Reshaping a minibinder against a pyruvate dehydrogenase acetyltransferase

The target was the dihydrolipoyllysine-residue acetyltransferase component of the pyruvate dehydrogenase complex from Pseudomonadota, possibly just one domain of it.

Target sequence: MHIAPPKVRDYDYALFGDVEHVPLTRVRQVVGERVTASWMTVPHVAQFDEVDLGAVEAERERLRPEAAAAGVSLSVLPFVMKACAHALHAFPDFNASLDASGSTLIRKKYCHIAFAADTPIGLLAPVIRNVDTLSPMQIAIEIDSLAKRARSCTLSPADMEGACFTVSNLGALGGTGFIPIINAPEVGILGVARAARRVVEEDGKFVSRTVLPLSLVYDHRVIDGAVGGRFLAAVREHLCPPAQPPKPA

Starting binder, 89 residues: DEEEAVDKVIDILVDSDFSLAMAVWVEQLSKNGDEETLKRGVEWLKKRPRNIPKLRKRIKELRELAARVKNKNLKKFLKLILEIIEEAE

A model of the two together, with the target as the first chain:
């Protein structure tokens, strides 16, 4: 089946008031072409969840001296990426791509995850290779290295290719949630929005927790809602594992 | 001007089925690149053997751009690309 993009009407906007013509760079045009192709050819389904950050915050505090010694900032992103690596291993159809014919699913035996980075030439998605083999601290170091190279315009093409999955962490700019566009031919992307305080029920008690809103978007040709839900549950459980038994008083 | 030359190089690469990563890298090169960064990008291009024949079809345009551009990094990149195309047959 061939689907052509719909034509947008070409207006003489000057009839309605003053205008400015701002040419897009070729890079910006190519990005537009890629996101349009993804939107038109990949049936996007979004599922939303929230994750208690208590365990992540405790681990960040424990690792603070090591992060300081390495000269890096330790955000929630390394932990989210590690949780995604675990979930990709458990659900290999998320770590895959359809071939051009749509008849074969190519499952990848490697685990490379991209993250969004703001750069002088736009929003890029540098890739951390073999995330499944890295600790959150090692991921944080790699994020810092890639971000520095992005700001100095010294990323290599290898730094920006080969991802199996993407984490789009908008932080405060992500609002209460958002739907990222899948970076085809990947089959999934995780949006990470603004952490917020919530009153939640835990063991029959109402407590105040810091939660991280997540949006999982996937290619419905490959992933159904049950698998999407189980993937999100695996991410949540990795970020907030079951409590350890309390020590005797 | 040099912005037009950068866009034309990117256009040639995209038309030759090179990735967005290569296009972005060329854009970066026009702003801040060094010799090691240039070499890494050229070596990554060499890992795309299916694309080299398509790139060779644009060799006249690449030679014209290499002769006209003033940006030191872009000129070096274009010269290295031309070497790859000519060595590849």
């Amino acid at each position: 089946m061939h689907i052509a993009p719909p034509k947008v009407r070409d207006y003489d906007y000057a009839l309605f008031g003053d205008v400015e013509h701002v040419p897009l760079t070729r890079v910006r045009q190519v990005v537009g072409e890629r996101v349009t192709a993804s939107w038109m050819t990949v049936p996007h389904v979004a599922q939303f969840d929230e994750v208690d950050l208590g365990a992540v915050e405790a681990e960040r505090e424990r690792l603070r001296p090591e992060a300081a010694a390495a000269g890096v900032s330790l955000s929630v992103l390394p932990f989210v990426m590690k949780a995604c690596a675990h979930a990709l291993h458990a659900f290999p159809d998320f770590n895959a791509s359809l071939d051009a014919s749509g008849s074969t699913l190519i499952r990848k035996k490697y685990c490379h995850i991209a993250f969004a980075a703001d750069t002088p030439i736009g929003l890029l998605a540098p890739v951390i290779r073999n995330v499944d083999t890295l600790s959150p601290m090692q991921i944080a170091i790699e994020i810092d290295s890639l971000a520095k190279r992005a700001r100095s315009c010294t990323l290599s093409p290898a730094d920006m290719e080969g991802a199996c999955f993407t984490v789009s962490n908008l932080g405060a700019l992500g609002g209460t949630g958002f739907i990222p566009i899948i970076n085809a031919p990947e089959v999934g992307i995780l949006g990470v929005a603004r952490a917020a305080r919530r009153v939640v029920e835990e063991d029959g008690k109402f407590v105040s927790r810091t939660v991280l809103p997540l949006s999982l978007v996937y290619d419905h040709r490959v992933i159904d809602g049950a698998v999407g839900g189980r993937f999100l549950a695996a991410v949540r459980e990795h970020l907030c594992p079951p409590a350890q038994p309390p020590k005797p008083a | 001007d040099e912005e037009e030359a950068v866009d034309k190089v990117i256009d040639i690469l995209v038309d030759s089925d090179f990735s967005l990563a290569m296009a972005v890298w060329v854009e970066q090169l026009s702003k801040n690149g060094d010799e090691e960064t240039l070499k890494r990008g050229v070596e990554w291009l060499k890992k795309r053997p299916r694309n080299i024949p398509k790139l060779r079809k644009r060799i006249k345009e690449l030679r014209e751009l290499a002769a006209r551009v003033k940006n030191k990094n872009l000129k070096k990149f274009l010269k290295l690309i031309l070497e790859i195309i000519e060595e590849a047959e």

The site joined two stretches of the target, Thr25 to Arg34 and Arg149 to Glu161, with Ile121 and Leu124 also contributing. The binder's first helix met target Arg26, its second lay across the hydrophobic middle, and its third reached target Thr154 to Glu161.

All structures and outcomes here are computed predictions, unverified by experiment. Each trial made swaps in the template, meaning the best binder so far.

1. The first trial combined p.Val14Pro and p.Gly41Asp. Val14 had rested against target Val30, while Gly41 only grazed target Pro157. With these swaps included, the binder was predicted to underperform the template. Asp41 reached Pro157, but Pro14 kept no steady contact, and binder Ser19 lost its hydrogen bond to target Glu161. Proline may have distorted the first helix, or the new charge may have suited its nonpolar neighbour poorly.

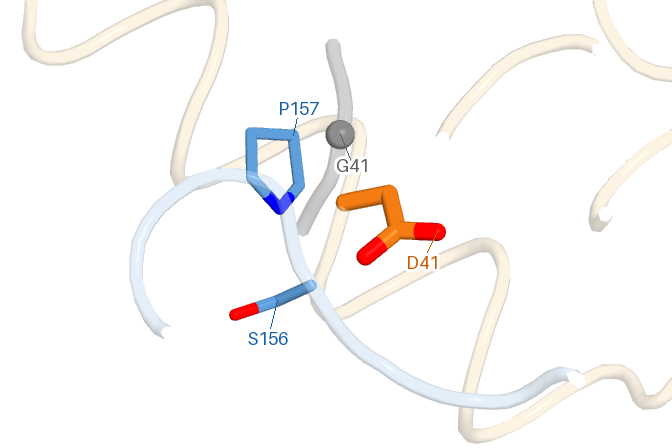
The p.Gly41Asp swap beside target Ser156 and Pro157, with the old side chain gray, the new one orange and target residues blue. These views use one predicted model apiece and draw its polar contacts as dashes; the text follows the consensus of the predictions, so the two can differ.

2. Next came p.Ala23Leu and p.Val24Ile, in the second helix. Ala23 had brushed target Val27, and Val24 had contacted target Ile121, Leu124 and Met160. Versus the template, the pair was predicted to bind better, and both were carried forward. Leu23 reached target Val30, which binder Val14 and Leu20 released, while Ile24 kept Leu124 and Met160. The larger side chains probably filled this hydrophobic surface better, though their contributions were not separated.

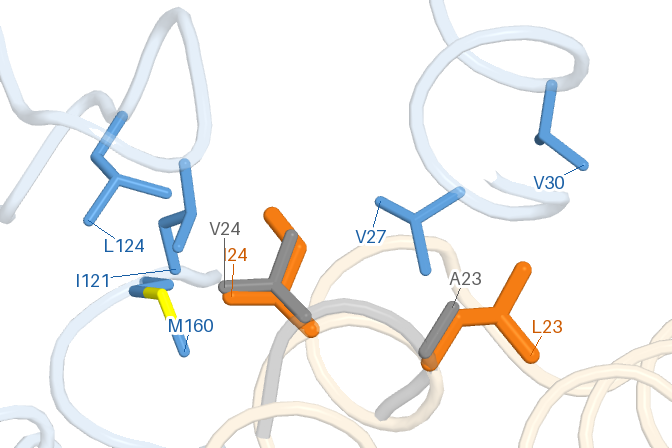
The p.Ala23Leu and p.Val24Ile swaps among target Val27, Val30, Ile121, Leu124 and Met160.

3. This trial made p.Thr37Gln, in the third helix, where Thr37 had leaned on target Thr154. The variant's interface was predicted to bind no differently, so the template stood. Gln37 hydrogen-bonded to the backbone of target Cys153 and Leu155, but binder Ser19 and Ala21 lost touch with target Glu161. The gains and losses may have cancelled.

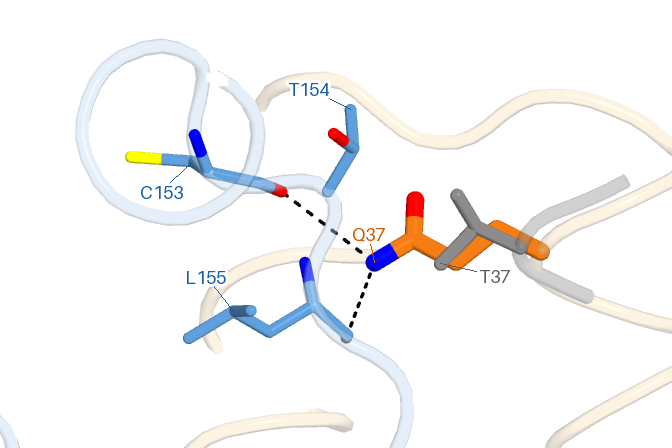
The p.Thr37Gln swap with target Cys153, Thr154 and Leu155.

4. Here p.Leu23Met accompanied p.Gln28Pro. Leu23 had covered target Val30; Gln28 had contacted target Cys153 and Leu155 and hydrogen-bonded to the backbone of Thr154 and Leu155. This variant was predicted to be a far weaker binder than the template. Met23 retained Val30, while Pro28 touched target Ile121 and Cys153 without those hydrogen bonds. Proline was the likelier culprit, since it lacks the backbone NH that a helix needs.

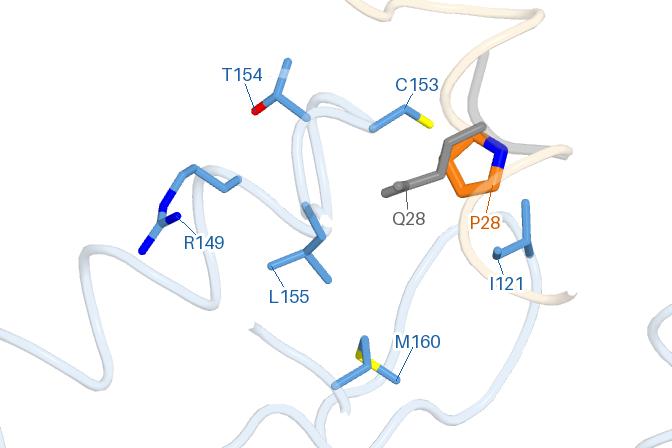
The p.Gln28Pro swap near target Ile121, Cys153, Thr154 and Leu155.

5. The swaps p.Asn32Gln and p.Arg48Gln changed two loop residues. Asn32 had skimmed target Ser152 and Cys153, and Arg48 had formed a salt bridge with target Glu161. With both included, the binder was expected to track the template closely, and neither was kept. Gln32 remained marginal, and Gln48 made no lasting contact. The salt bridge apparently added little, as is common when water competes for the charges.

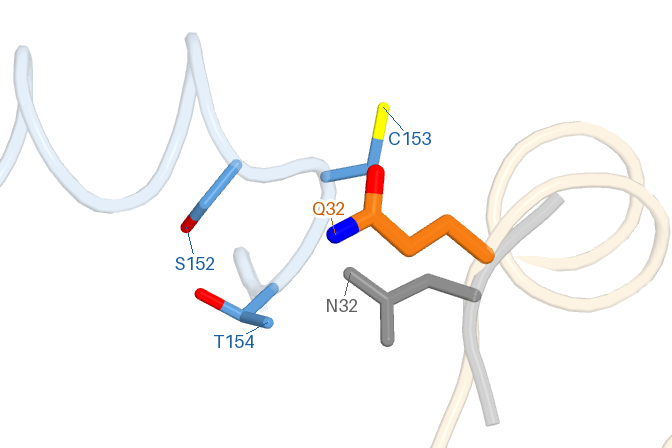
The p.Asn32Gln swap beside target Ser152, Cys153 and Thr154.

6. This trial paired p.Gln28Asn with p.Arg48Tyr, replacing the residues that bonded to the target's Thr154–Leu155 backbone and to its Glu161, respectively. Versus the template, the pair was predicted to bind about equally well and was set aside. Asn28 touched only target Cys153, and Tyr48 found no stable partner. Gln28's hydrogen bonds thus seemed dispensable, suggesting that trial 4 had suffered more from helix distortion than from their loss.

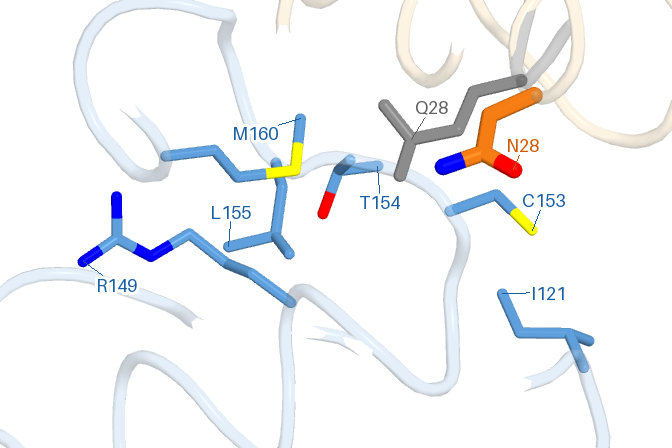
The p.Gln28Asn swap near target Cys153, Thr154 and Leu155.

7. The swap p.Trp25Phe altered a second-helix residue that had lain against target Ser156 and Pro157. The variant's interface was predicted to bind better, and it became the template. Phe25 kept both contacts, and binder Thr37 gained a hydrogen bond to the target's Thr154 backbone, although binder Gln28 lost its own there and some contacts with target Glu161 disappeared. The contacts did not clearly explain the gain; perhaps the smaller ring fitted more comfortably.

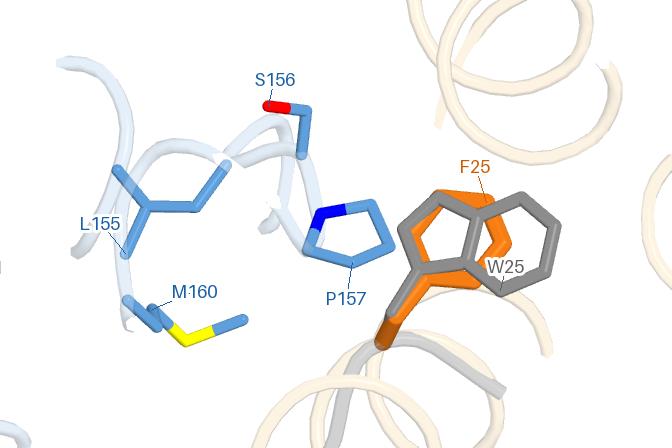
The p.Trp25Phe swap against target Leu155, Ser156, Pro157 and Met160.

8. Next were p.Ala21Val and p.Gln28Lys. Ala21 had nestled against target Pro157 and Met160, and Gln28 against target Cys153 and Leu155. This variant was predicted to be a much weaker binder than the template. Val21 added contacts with target Leu155 and Ser156, Lys28 hardly reached Cys153, and the whole binder shifted, breaking its Asp7 hydrogen bond to target Arg26. Valine may have wedged open a tight spot, though lysine's charge could also have contributed.

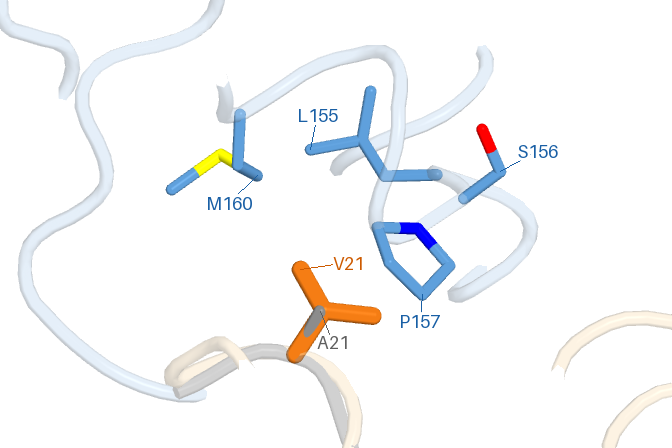
The p.Ala21Val swap with target Leu155, Ser156, Pro157 and Met160, with the old binder superimposed on the new pose.

9. This trial combined p.Phe25Leu and p.Trp44Phe. Phe25 had contacted target Ser156 and Pro157; Trp44 had covered target Pro157, Ala158 and Glu161, hydrogen-bonding to the last. With these swaps, the binder was predicted to fall short of the template. Leu25 lost Ser156, and Phe44 kept the packing without the hydrogen bond. Either losing the flat ring at 25 or losing the donor at 44 could have been responsible.

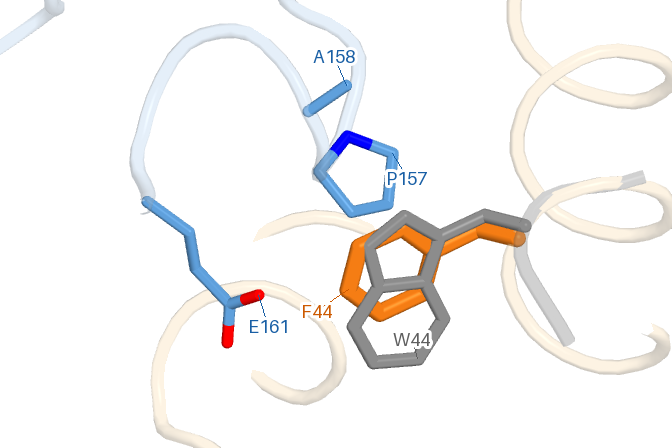
The p.Trp44Phe swap beside target Pro157, Ala158 and Glu161.

10. The swap p.Leu20Asn replaced a residue lying against target Val31 and Arg34. Versus the template, it was predicted to bind about as well and was not adopted. Asn20 and the backbone of binder Phe18 both hydrogen-bonded to Arg34. These polar contacts plausibly compensated for the lost hydrophobic packing.

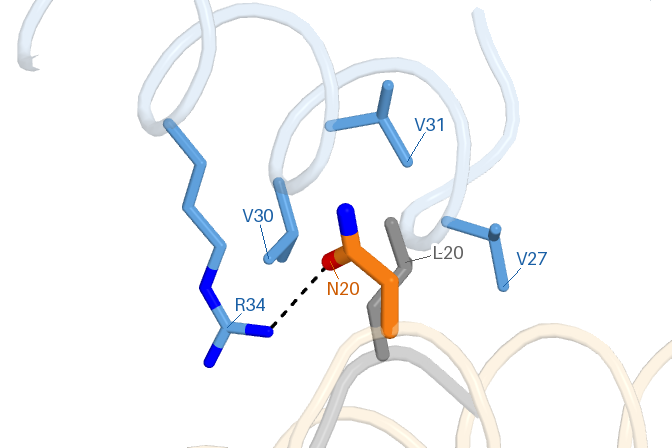
The p.Leu20Asn swap near target Val30, Val31 and Arg34.

11. The swaps p.Phe25Asp and p.Trp44Leu replaced the two rings flanking target Pro157, the second also bonded to target Glu161. For this variant, the interface was predicted to bind far worse. The model could not place the binder reliably, so no new contacts could be read. Stripping both rings and putting a charge against a nonpolar surface probably removed a major anchor.

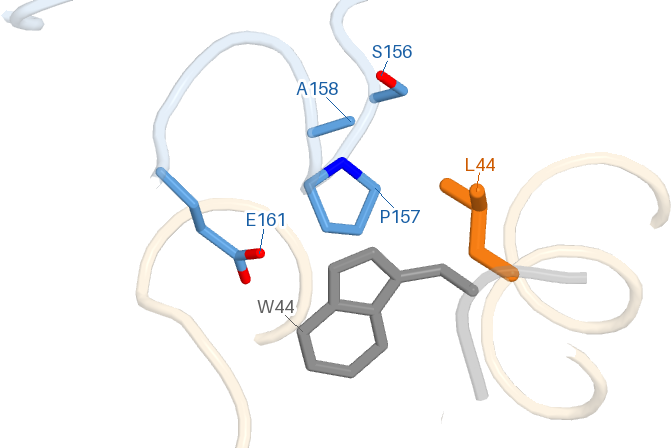
The p.Trp44Leu swap with target Ser156, Pro157, Ala158 and Glu161.

12. Here p.Thr37Gln was joined by p.Trp44Tyr. Thr37 had touched target Thr154 and bonded to its backbone, while Trp44 spanned target Pro157, Ala158 and Glu161. This variant was predicted to be a stronger binder than the template, and both swaps were kept. Gln37 hydrogen-bonded to the backbone of target Cys153 and Leu155, Tyr44 preserved the packing and the Glu161 hydrogen bond, and binder Ser19 and Ala21 regained Glu161. Gln37 alone had been neutral on an earlier template, so tyrosine's compact, hydrogen-bonding ring may have helped, or the swaps may have cooperated.

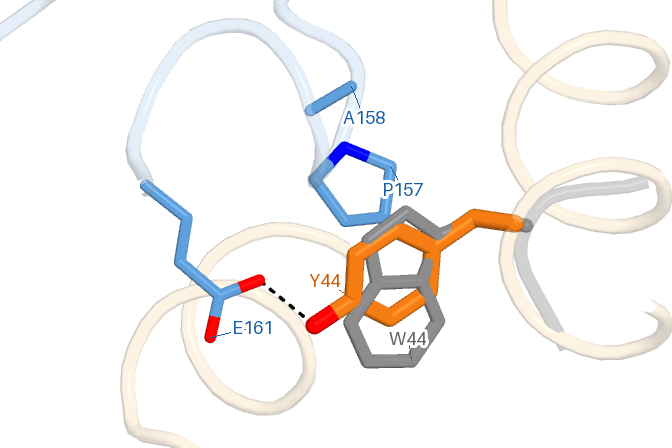
The p.Trp44Tyr swap beside target Pro157, Ala158 and Glu161.

13. This trial made p.Leu20Phe and p.Asp34Ser. Leu20 had met target Val31 and Arg34, and Asp34 had rested on target Thr154. With both included, the binder was expected to match the template closely, and the template stayed. Phe20 extended to target Val30, while Ser34 scarcely reached Thr154. Together with trial 10, this suggested that position 20 tolerated quite different chemistries.

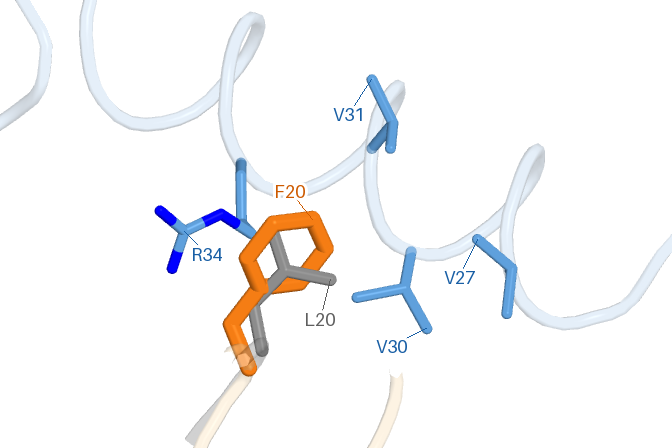
The p.Leu20Phe swap near target Val30, Val31 and Arg34.

14. Next came p.Ile10Thr and p.Phe25His. Ile10 had contacted target Arg26 and Val27, and Phe25 target Ser156 and Pro157. Versus the template, the pair was predicted to bind worse. Thr10 kept only Arg26, and His25 only Pro157. Both swaps made nonpolar contacts smaller and more polar, so either could have weakened the packing.

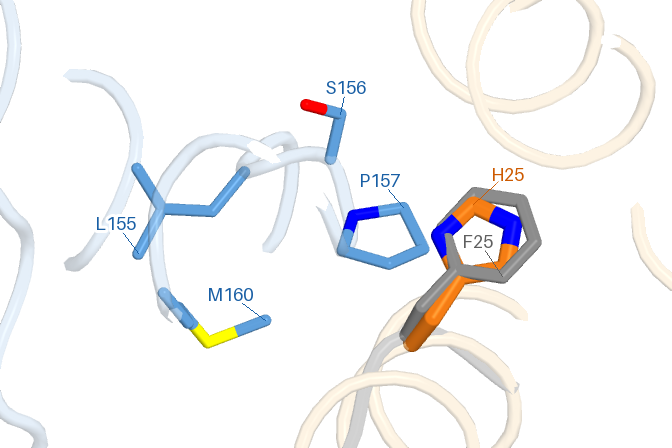
The p.Phe25His swap against target Leu155, Ser156, Pro157 and Met160.

15. This trial paired p.Phe25Val with p.Asn32Gln. Phe25 had lain on target Ser156 and Pro157, and in this template Asn32 hydrogen-bonded to the target's Ser152 backbone. The variant's interface was predicted to bind much worse. Val25 still touched both residues, Gln32 lost the hydrogen bond, and binder Gln37 and Tyr44 lost some packing. Valine, small and a poor helix former, was a plausible cause, but Gln32 had been tolerated earlier only when there was no such bond to lose.

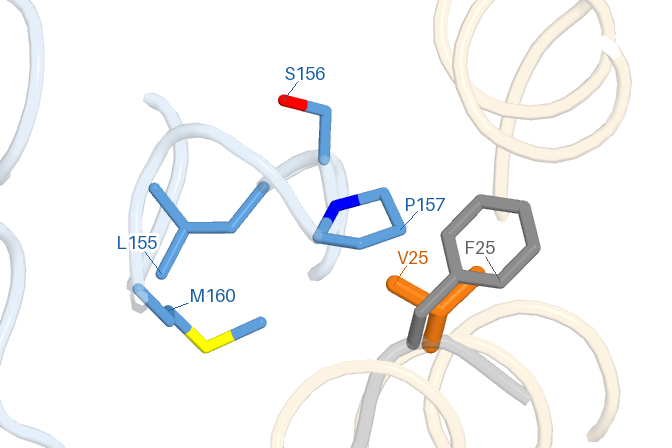
The p.Phe25Val swap against target Leu155, Ser156, Pro157 and Met160.

16. The swaps p.Asn32Leu and p.Gln37Tyr replaced residues bonded to the target backbone, Asn32 at Ser152 and Gln37 at Cys153 and Leu155. This variant was predicted to be a far weaker binder than the template. Leu32 touched Cys153, and Tyr37 kept the Leu155 bond, but the bonds to Ser152 and Cys153 vanished. Binder Phe25, Gln28 and Lys31 also lost packing. Bulkier, less polar side chains probably suited this exposed backbone poorly.

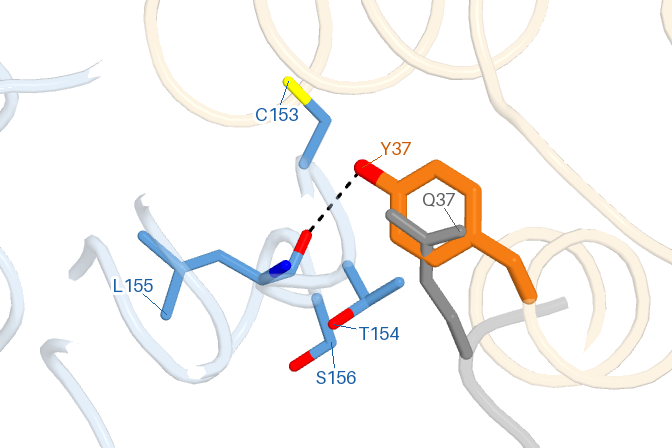
The p.Gln37Tyr swap with target Cys153, Thr154, Leu155 and Ser156.

17. This trial combined p.Met22Tyr and p.Phe25Trp. Both old residues had contacted target Pro157, and Phe25 also touched target Ser156. With these swaps included, the binder was predicted to fall far below the template. The new rings kept those contacts, but binder Gln28, Asp34 and Gln37 lost packing with target Thr154 or Leu155. Crowding around Pro157 may have loosened the neighbouring contacts, consistent with trial 7, though Tyr22's share was unknown.

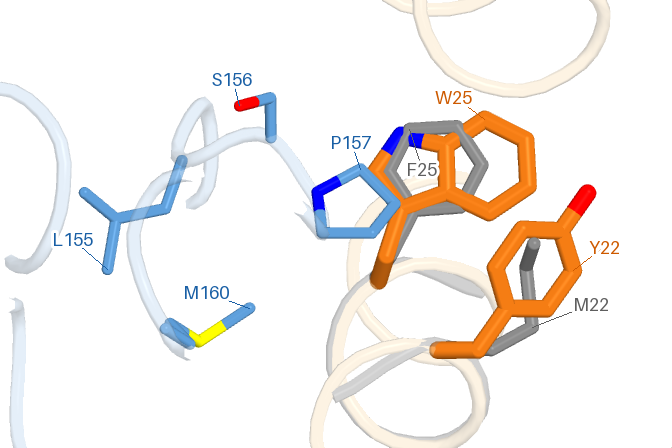
The p.Met22Tyr and p.Phe25Trp swaps near target Leu155, Ser156, Pro157 and Met160.

The best design overall came from trial 12 and carried p.Ala23Leu, p.Val24Ile, p.Trp25Phe, p.Thr37Gln and p.Trp44Tyr. It was predicted to bind far better than the starting design, with a confidently modelled interface.

Final sequence: DEEEAVDKVIDILVDSDFSLAMLIFVEQLSKNGDEEQLKRGVEYLKKRPRNIPKLRKRIKELRELAARVKNKNLKKFLKLILEIIEEAE

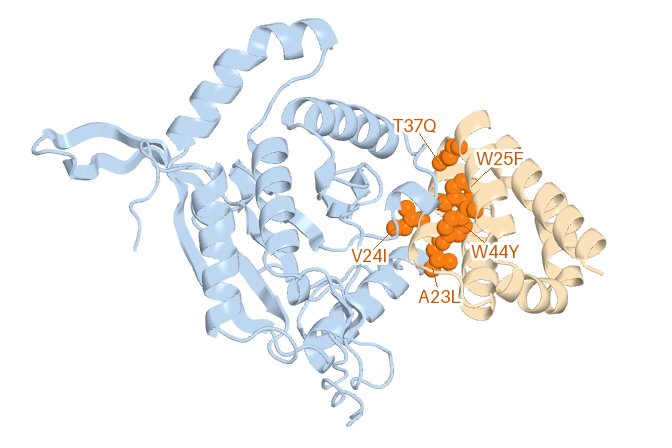
The final complex, with the target pale blue, the binder pale orange and side chains that differ from the start as orange spheres.

The predictions favored a snug hydrophobic centre: binder Leu23 on target Val30, Ile24 on target Leu124 and Met160, and a small Ala21 beside target Pro157. Around Pro157 they favored moderate-sized rings, with phenylalanine at binder position 25 and tyrosine, which could also bond to target Glu161, at 44. The target's Ser152–Leu155 backbone appeared to suit amide side chains such as binder Asn32 and Gln37. At the other end, binder Asp7, Ile10 and Asp11 held target Arg26, although only Ile10 was varied. Binder positions 20 and 48 looked permissive.

The predictions argued against proline in the contacting helices, extra bulk at binder positions 21 and 22, small, polar or oversized residues at 25, and bulky hydrophobic replacements at 32 and 37. Most of those cautions came from paired swaps, so they remained inferences about any single position.